Side-chain substitutions in a minibinder for UDP-N-acetyl-D-glucosamine 6-dehydrogenase

Our target is UDP-N-acetyl-D-glucosamine 6-dehydrogenase from Pseudomonadota.

Target sequence: MGGHCIGVDPYYLTHKAQSIGYHPEIILAGRRLNDSMGGYVVSQLVKAMTKRRIHVQGARVLVMGLAFKENCPDLRNTRIVDIVRELGDYNVDVDVYDPWVEPEEAQHEYGLTPVAKPEEGKYDAVILAVAHNQFKAMGAEGIRKLGKADHILYDLKYVLSPAESDLRL

Starting binder: GMEEEIKRLYKEAVRLIDELVGRPEKFTEKMFEAIMDKIEELNAAKSKEEQIKVLKELIEIAKKYLQ

In silico complex, binder last:
Amino acid sequence: MGGHCIGVDPYYLTHKAQSIGYHPEIILAGRRLNDSMGGYVVSQLVKAMTKRRIHVQGARVLVMGLAFKENCPDLRNTRIVDIVRELGDYNVDVDVYDPWVEPEEAQHEYGLTPVAKPEEGKYDAVILAVAHNQFKAMGAEGIRKLGKADHILYDLKYVLSPAESDLRL
Amino acid sequence: GMEEEIKRLYKEAVRLIDELVGRPEKFTEKMFEAIMDKIEELNAAKSKEEQIKVLKELIEIAKKYLQ
Repeated sequence: MGGHCIGVDPYYLTHKAQSIGYHPEIILAGRRLNDSMGGYVVSQLVKAMTKRRIHVQGARVLVMGLAFKENCPDLRNTRIVDIVRELGDYNVDVDVYDPWVEPEEAQHEYGLTPVAKPEEGKYDAVILAVAHNQFKAMGAEGIRKLGKADHILYDLKYVLSPAESDLRL
Repeated sequence: GMEEEIKRLYKEAVRLIDELVGRPEKFTEKMFEAIMDKIEELNAAKSKEEQIKVLKELIEIAKKYLQ
């Protein structure tokens, strides 16, 4: 899995942190936590897929959201790219959809080309990664239409109620 | 002094966050959001007094989610 990462410059953060003490260590701890959560999310999805006899390699997964925060086009430091990369390590085919994000910006920042509109009935799993109002408006019924007959809906951001998804974080 | 307290609080905060890293059964969206938001607040702190306040808050949040 390759790509250009144009996120936060570690050198810049290190210089600023030196002016106020142990700043780099706390940023690195936050990054370790973020990476651990990404790995956990994907491992739980893969476990659920295995239990349902959904073949993981070559599975189609939709990640709904790429922005750093809901209802905002800001891509800087988004943790969603870690989930996408982890899914890629399992040889999953990943589509990303975010109505706030310009495809050219996502390509420039992370080497990702979000789909303009997700196809109905296409996905073995759907991950709700950012709580955009557009996704809330779709509701569970609308979101599940994107899934195949047998699919997993994973709600990371509590967009839906507990009974409306198959997994949540 | 204040410098020594900040140093100690940073060490404690890092230790607690790394403890969470080793305990994935504690992971929730609320935990992750609370910790990352507080780290962002810490990055934006403009005084040593604010740093101490935010570090103490971060430590309490981490302790809450560890138990």

Every structure and every change in binding here is computed, not measured.

We begin with K11L and F32W. The binder's K11, in helix 1, has no steady target contact, while F32, in helix 2, rests on target L33 and M37. This variant may well bind far less tightly than the starting design, our running best. It cannot be placed confidently on the target, so the contacts offer no explanation.

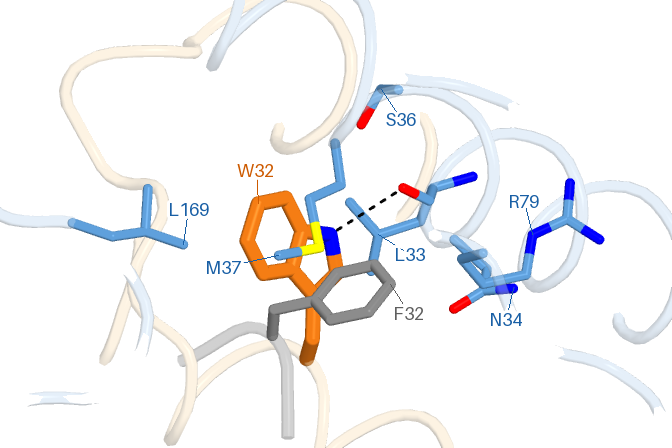
F32W near target L33 and M37, with the old side chain gray, the new one orange and target residues blue. These views use one predicted model apiece and draw its polar contacts as dashes; some don't hold up in repeat predictions, and the text doesn't count them.

Next come V14Y and V21N in helix 1. V14 touches target E25, I26 and A29, and V21 touches target R32 and L33, its backbone hydrogen-bonding to S36. This binder is predicted to bind far more weakly than the running best. No reliable pose emerges. Perhaps tyrosine is too bulky, or asparagine too polar, to replace a small nonpolar valine.

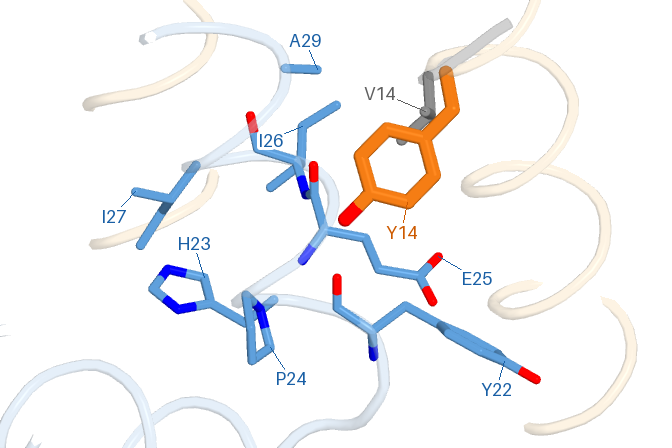
V14Y laid onto the earlier design's pose, near target E25, I26 and A29.

F27K changes a binder loop residue that lies against target L33, S36, M37 and Y40. It seems to enhance predicted affinity, and becomes the running best. Lysine keeps all those contacts except L33, while binder E29 loses a salt bridge to target R79 and reaches L169. Lysine's long hydrocarbon stem may supply the packing while its charged tip stays in water.

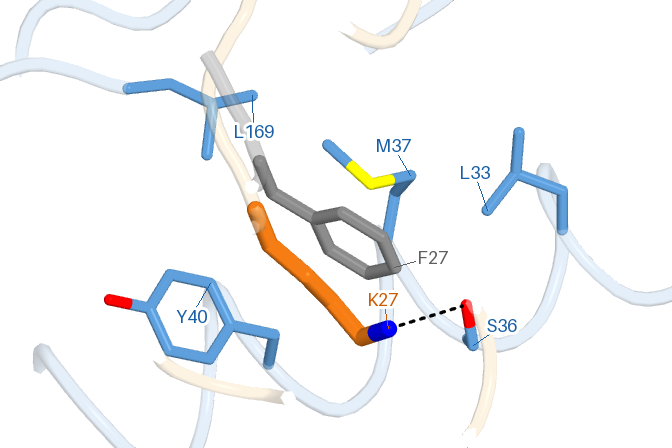
F27K beside target L33, S36, M37 and Y40.

Now take E33L and I39R in helix 2. E33 forms a salt bridge with target K157, and I39 touches target I26. The variant is expected to bind far less tightly than the running best. Its placement is uncertain, but removing a charge pair and putting a charge against isoleucine could each be costly.

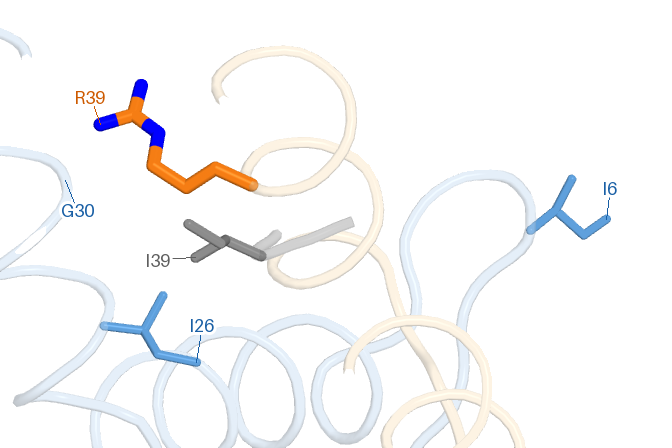
I39R near target I6, I26 and G30.

E29W and M36H also alter helix 2. E29 forms a salt bridge with target K157, touches Y158 and hydrogen-bonds to the backbones of M1 and L169; binder M36 covers target G30. Computed binding is far weaker than for the running best. Tryptophan touches target M37, K157 and L169 without those polar bonds, and histidine finds no steady partner. Either loss could matter.

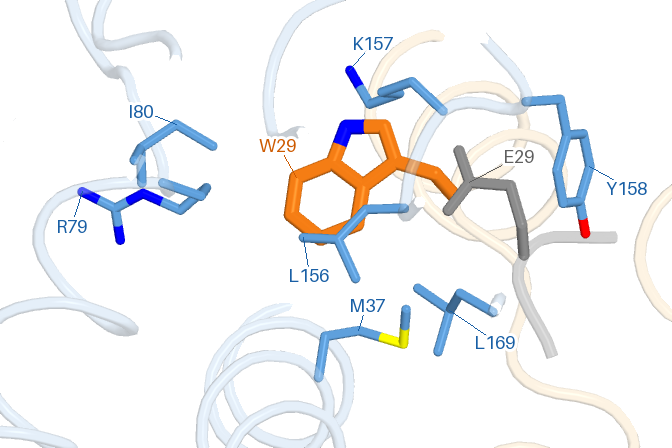
E29W among target M37, K157, Y158 and L169.

L20I and K27D come together. L20, in helix 1, only grazes target L33, while K27 lies along target S36, M37 and Y40. The pair seems to diminish predicted affinity greatly. There is no dependable pose to inspect, though aspartate reverses lysine's charge and may be too short to replace its packing.

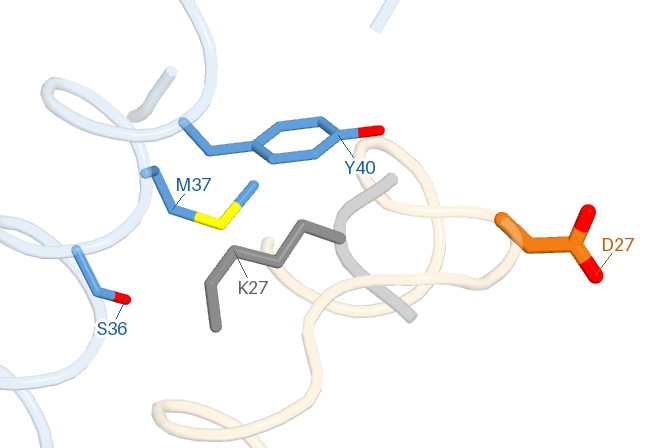
K27D laid onto the earlier design's pose, near target S36, M37 and Y40.

Consider F32Y with N43M, both in helix 2. F32 now touches target M1, L33, N34 and M37, and N43 touches target I27. In the model, this variant may well bind more tightly than the running best, so we keep both substitutions. Tyrosine retains the ring's contacts, adds target G2 and H4, and hydrogen-bonds to N34 and the G2 backbone. Methionine touches target Y12 and I27, and binder E33 and E40 gain hydrogen bonds to target H4. A hydroxyl that finds polar partners is an appealing explanation, but methionine may contribute too.

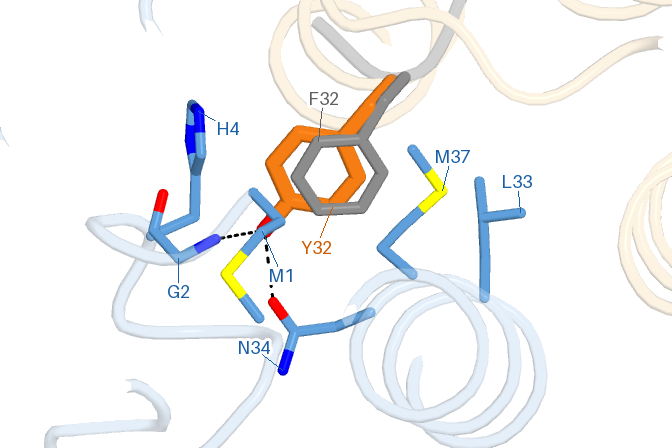
F32Y among target M1, G2, H4, L33, N34 and M37.

K27H and Y32F replace the lysine on target S36, M37 and Y40 and the tyrosine bonded to target G2 and N34. This binder is predicted to bind far more weakly than the running best. The pose shifts, leaving histidine only target Y40 and phenylalanine only L33 and M37, and binder E29 loses its salt bridge. Either substitution might unseat this region.

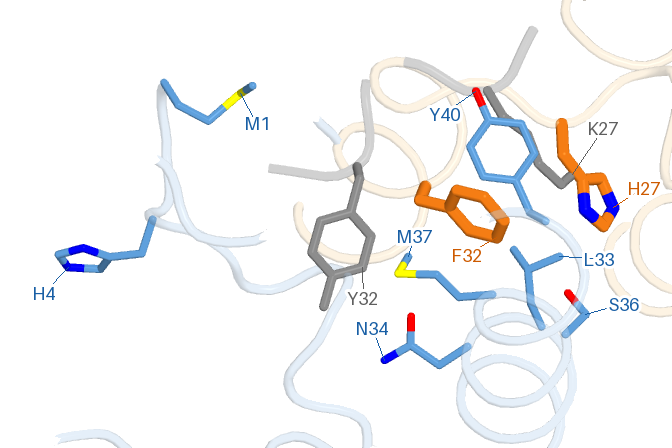
Y32F and K27H near target L33, N34, M37 and Y40.

We turn to K26A and K30R. K26, in the loop, has no steady partner; K30, in helix 2, touches target Y158 and hydrogen-bonds to it through the binder backbone. The pair seems to enhance modelled affinity, and both join the running best. Alanine makes no steady contact either, and arginine keeps the Y158 interactions while sitting near target R168, a like charge. These contacts do not explain the gain.

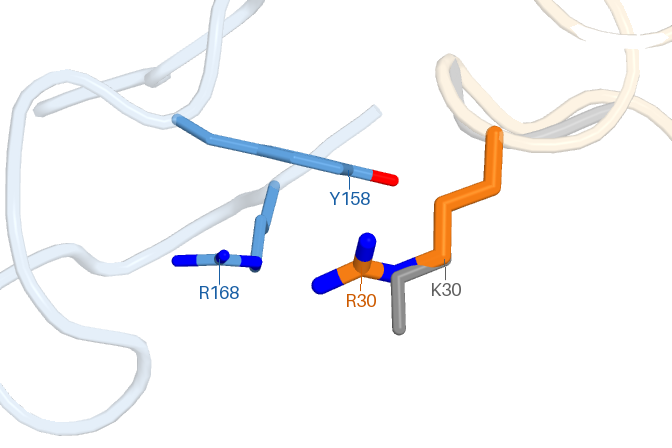
K30R beside target Y158 and R168.

Y10D replaces a helix 1 ring that rests on target H23 and I26. Taken alone, it is predicted to bind about as tightly as the running best, which keeps Y10. Aspartate still touches I26 and hydrogen-bonds to H23, which binder L42 and Q51 now also contact. These interactions may offset the lost ring.

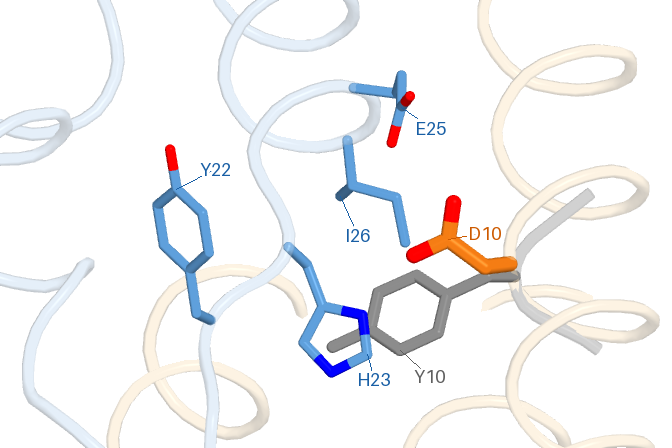
Y10D near target H23 and I26.

K27H and Y32F return, now alongside A26 and R30. Again K27 starts on target S36, M37 and Y40, and Y32 bonds to target G2 and N34. Computed binding is far weaker than for the running best. This time histidine keeps lysine's contacts and hydrogen-bonds to S36, while phenylalanine lacks tyrosine's hydrogen bonds. That points toward the missing hydroxyl, without isolating it.

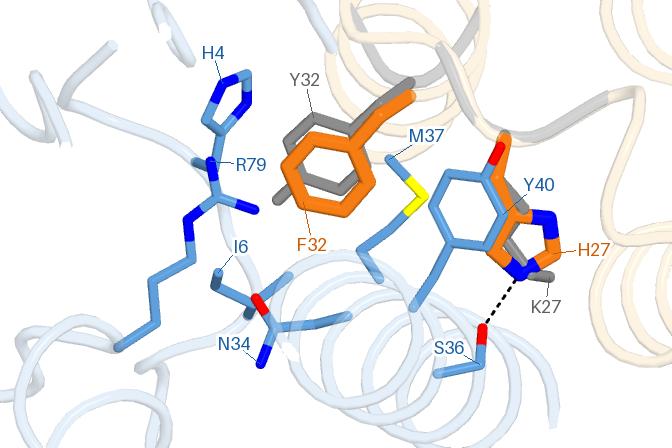
Y32F and K27H near target H4, N34, S36, M37 and Y40.

E29R reverses the charge of the glutamate that pairs with target K157 and hydrogen-bonds to M1, Y158 and L169. It seems to diminish predicted affinity greatly. Arginine still touches K157, Y158 and L169, but the salt bridge and the bonds to M1 and Y158 disappear, as does binder Y32's bond to target G2. A positive charge probably suits the neighborhood of K157 poorly.

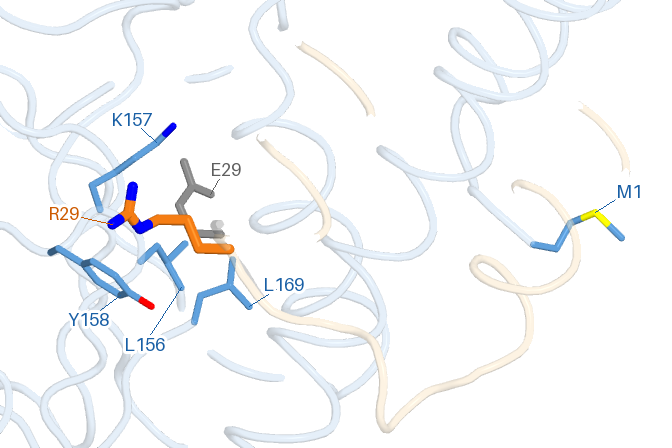
E29R among target M1, K157, Y158 and L169.

E29W, now on its own, replaces that same partner of target K157 and M1. By prediction, this variant may well bind less tightly than the running best. Tryptophan lies against target M1, K157 and Y158, but of the polar links only the backbone bond to L169 survives. Packing apparently cannot replace the carboxylate, although a neutral ring seems less harmful than a reversed charge.

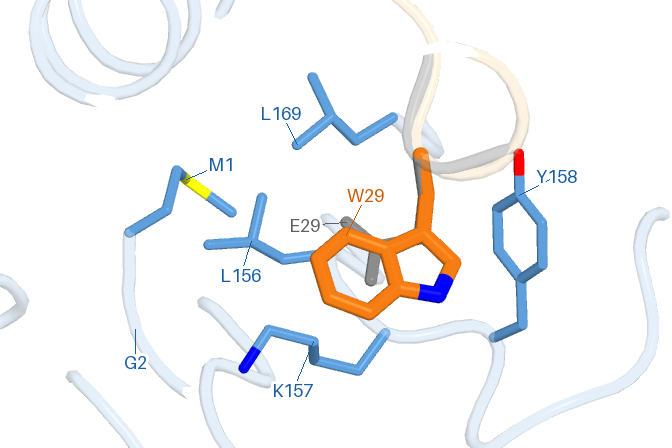
E29W among target M1, G2, K157, Y158 and L169.

Y10R and M43W change separate helices. Y10 contacts target H23 and I26, and M43 contacts target I6 and I27. This binder is expected to bind far more weakly than the running best. Arginine keeps only H23, and tryptophan moves to target L13, K16 and Y22. Both abandon isoleucine contacts, which may explain the drop, and the distant backbone bonds to target Y158 also go.

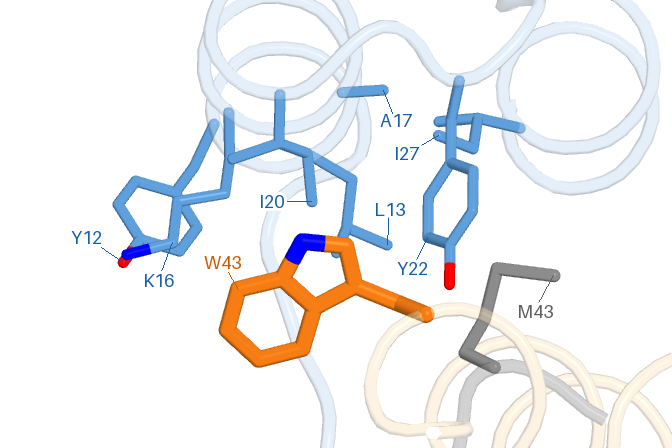
M43W near target L13, K16, Y22 and I27.

P24M replaces the loop proline that sits against target Y40. It seems to diminish computed affinity greatly. Methionine still touches Y40, but binder T28 loses target L169, and binder E29 loses its packing on K157 and its bond to Y158. Proline restricts the backbone, so it may shape the loop to position the residues that follow.

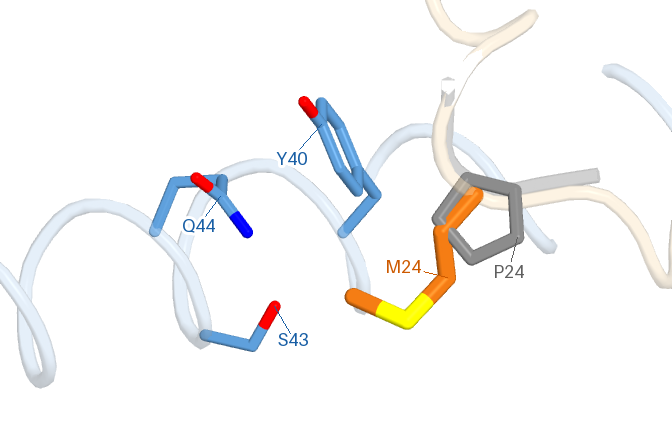
P24M beside target Y40, S43 and Q44.

R30M and M31L alter neighbors in helix 2. R30 contacts target Y158 near R168, and M31 touches target L33. This variant is modelled to bind less tightly than the running best. M30 keeps the Y158 interactions and removes the like-charge pairing, but L31 has no steady contact, and binder K27 leaves target S36. The lost packing may outweigh any electrostatic relief.

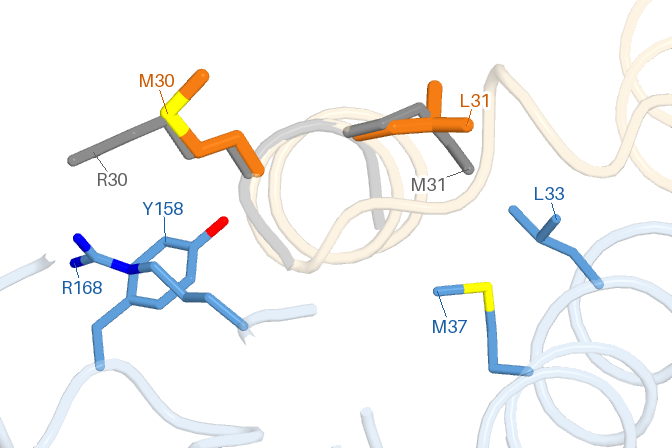
R30M and M31L near target L33, M37, Y158 and R168.

Now E29R comes with R30K, changing the partners of target K157 and Y158. Predicted binding is far weaker than for the running best. R29 lacks the salt bridge and the bond to target M1, and K30 has no steady contact. Since E29R alone gives a large drop, it could account for this one.

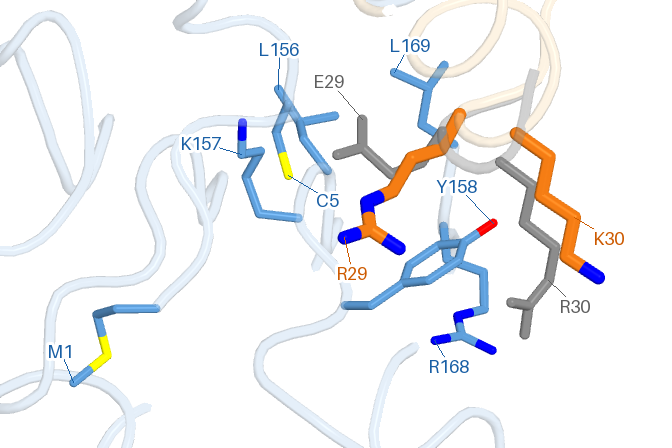
E29R and R30K near target M1, K157, Y158, R168 and L169.

The best design overall carries K26A, F27K, K30R, F32Y and N43M. It has a confidently modelled interface and is predicted to bind far better than the start.

Its sequence: GMEEEIKRLYKEAVRLIDELVGRPEAKTERMYEAIMDKIEELMAAKSKEEQIKVLKELIEIAKKYLQ

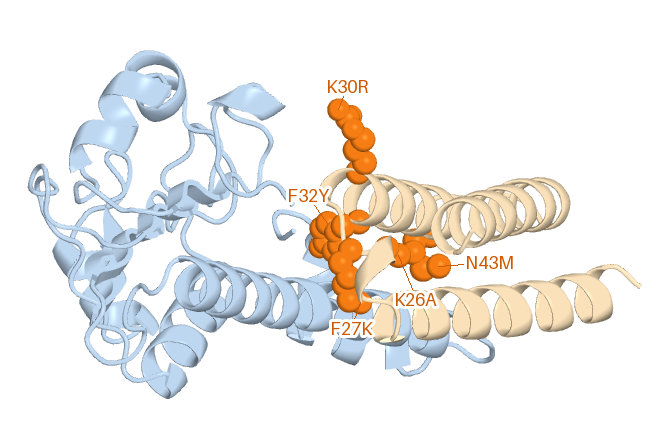
The final complex, with the target pale blue, the binder pale orange and side chains that differ from the start as orange spheres.

So what does this target want? The predictions favor glutamate at binder position 29, facing target K157 and the M1 backbone, proline at 24 against target Y40, and lysine over phenylalanine at 27, along target S36, M37 and Y40. Single substitutions support each of these. On the evidence of paired substitutions, they also favor tyrosine at 32, with its ring on target L33 and M37 and hydrogen bonds to G2 and N34, methionine at 31 and 43, and alanine at 26 with arginine at 30.

Around these, the favored design keeps nonpolar V14, I17, V21, I35 and I39 over the target helix bearing I26, A29 and L33. Its acidic D18, E33 and E40 meet target R32, K157 and H4, respectively. None of these is tested singly. Binder position 10 appears more tolerant, accepting tyrosine or aspartate.

The predictions disfavor arginine or tryptophan at 29 and methionine at 24. Less certainly, because the substitutions come in pairs, they argue against extra bulk at 14, tryptophan at 32 or 43, aspartate at 27, and polar or charged side chains at 21, 36 and 39.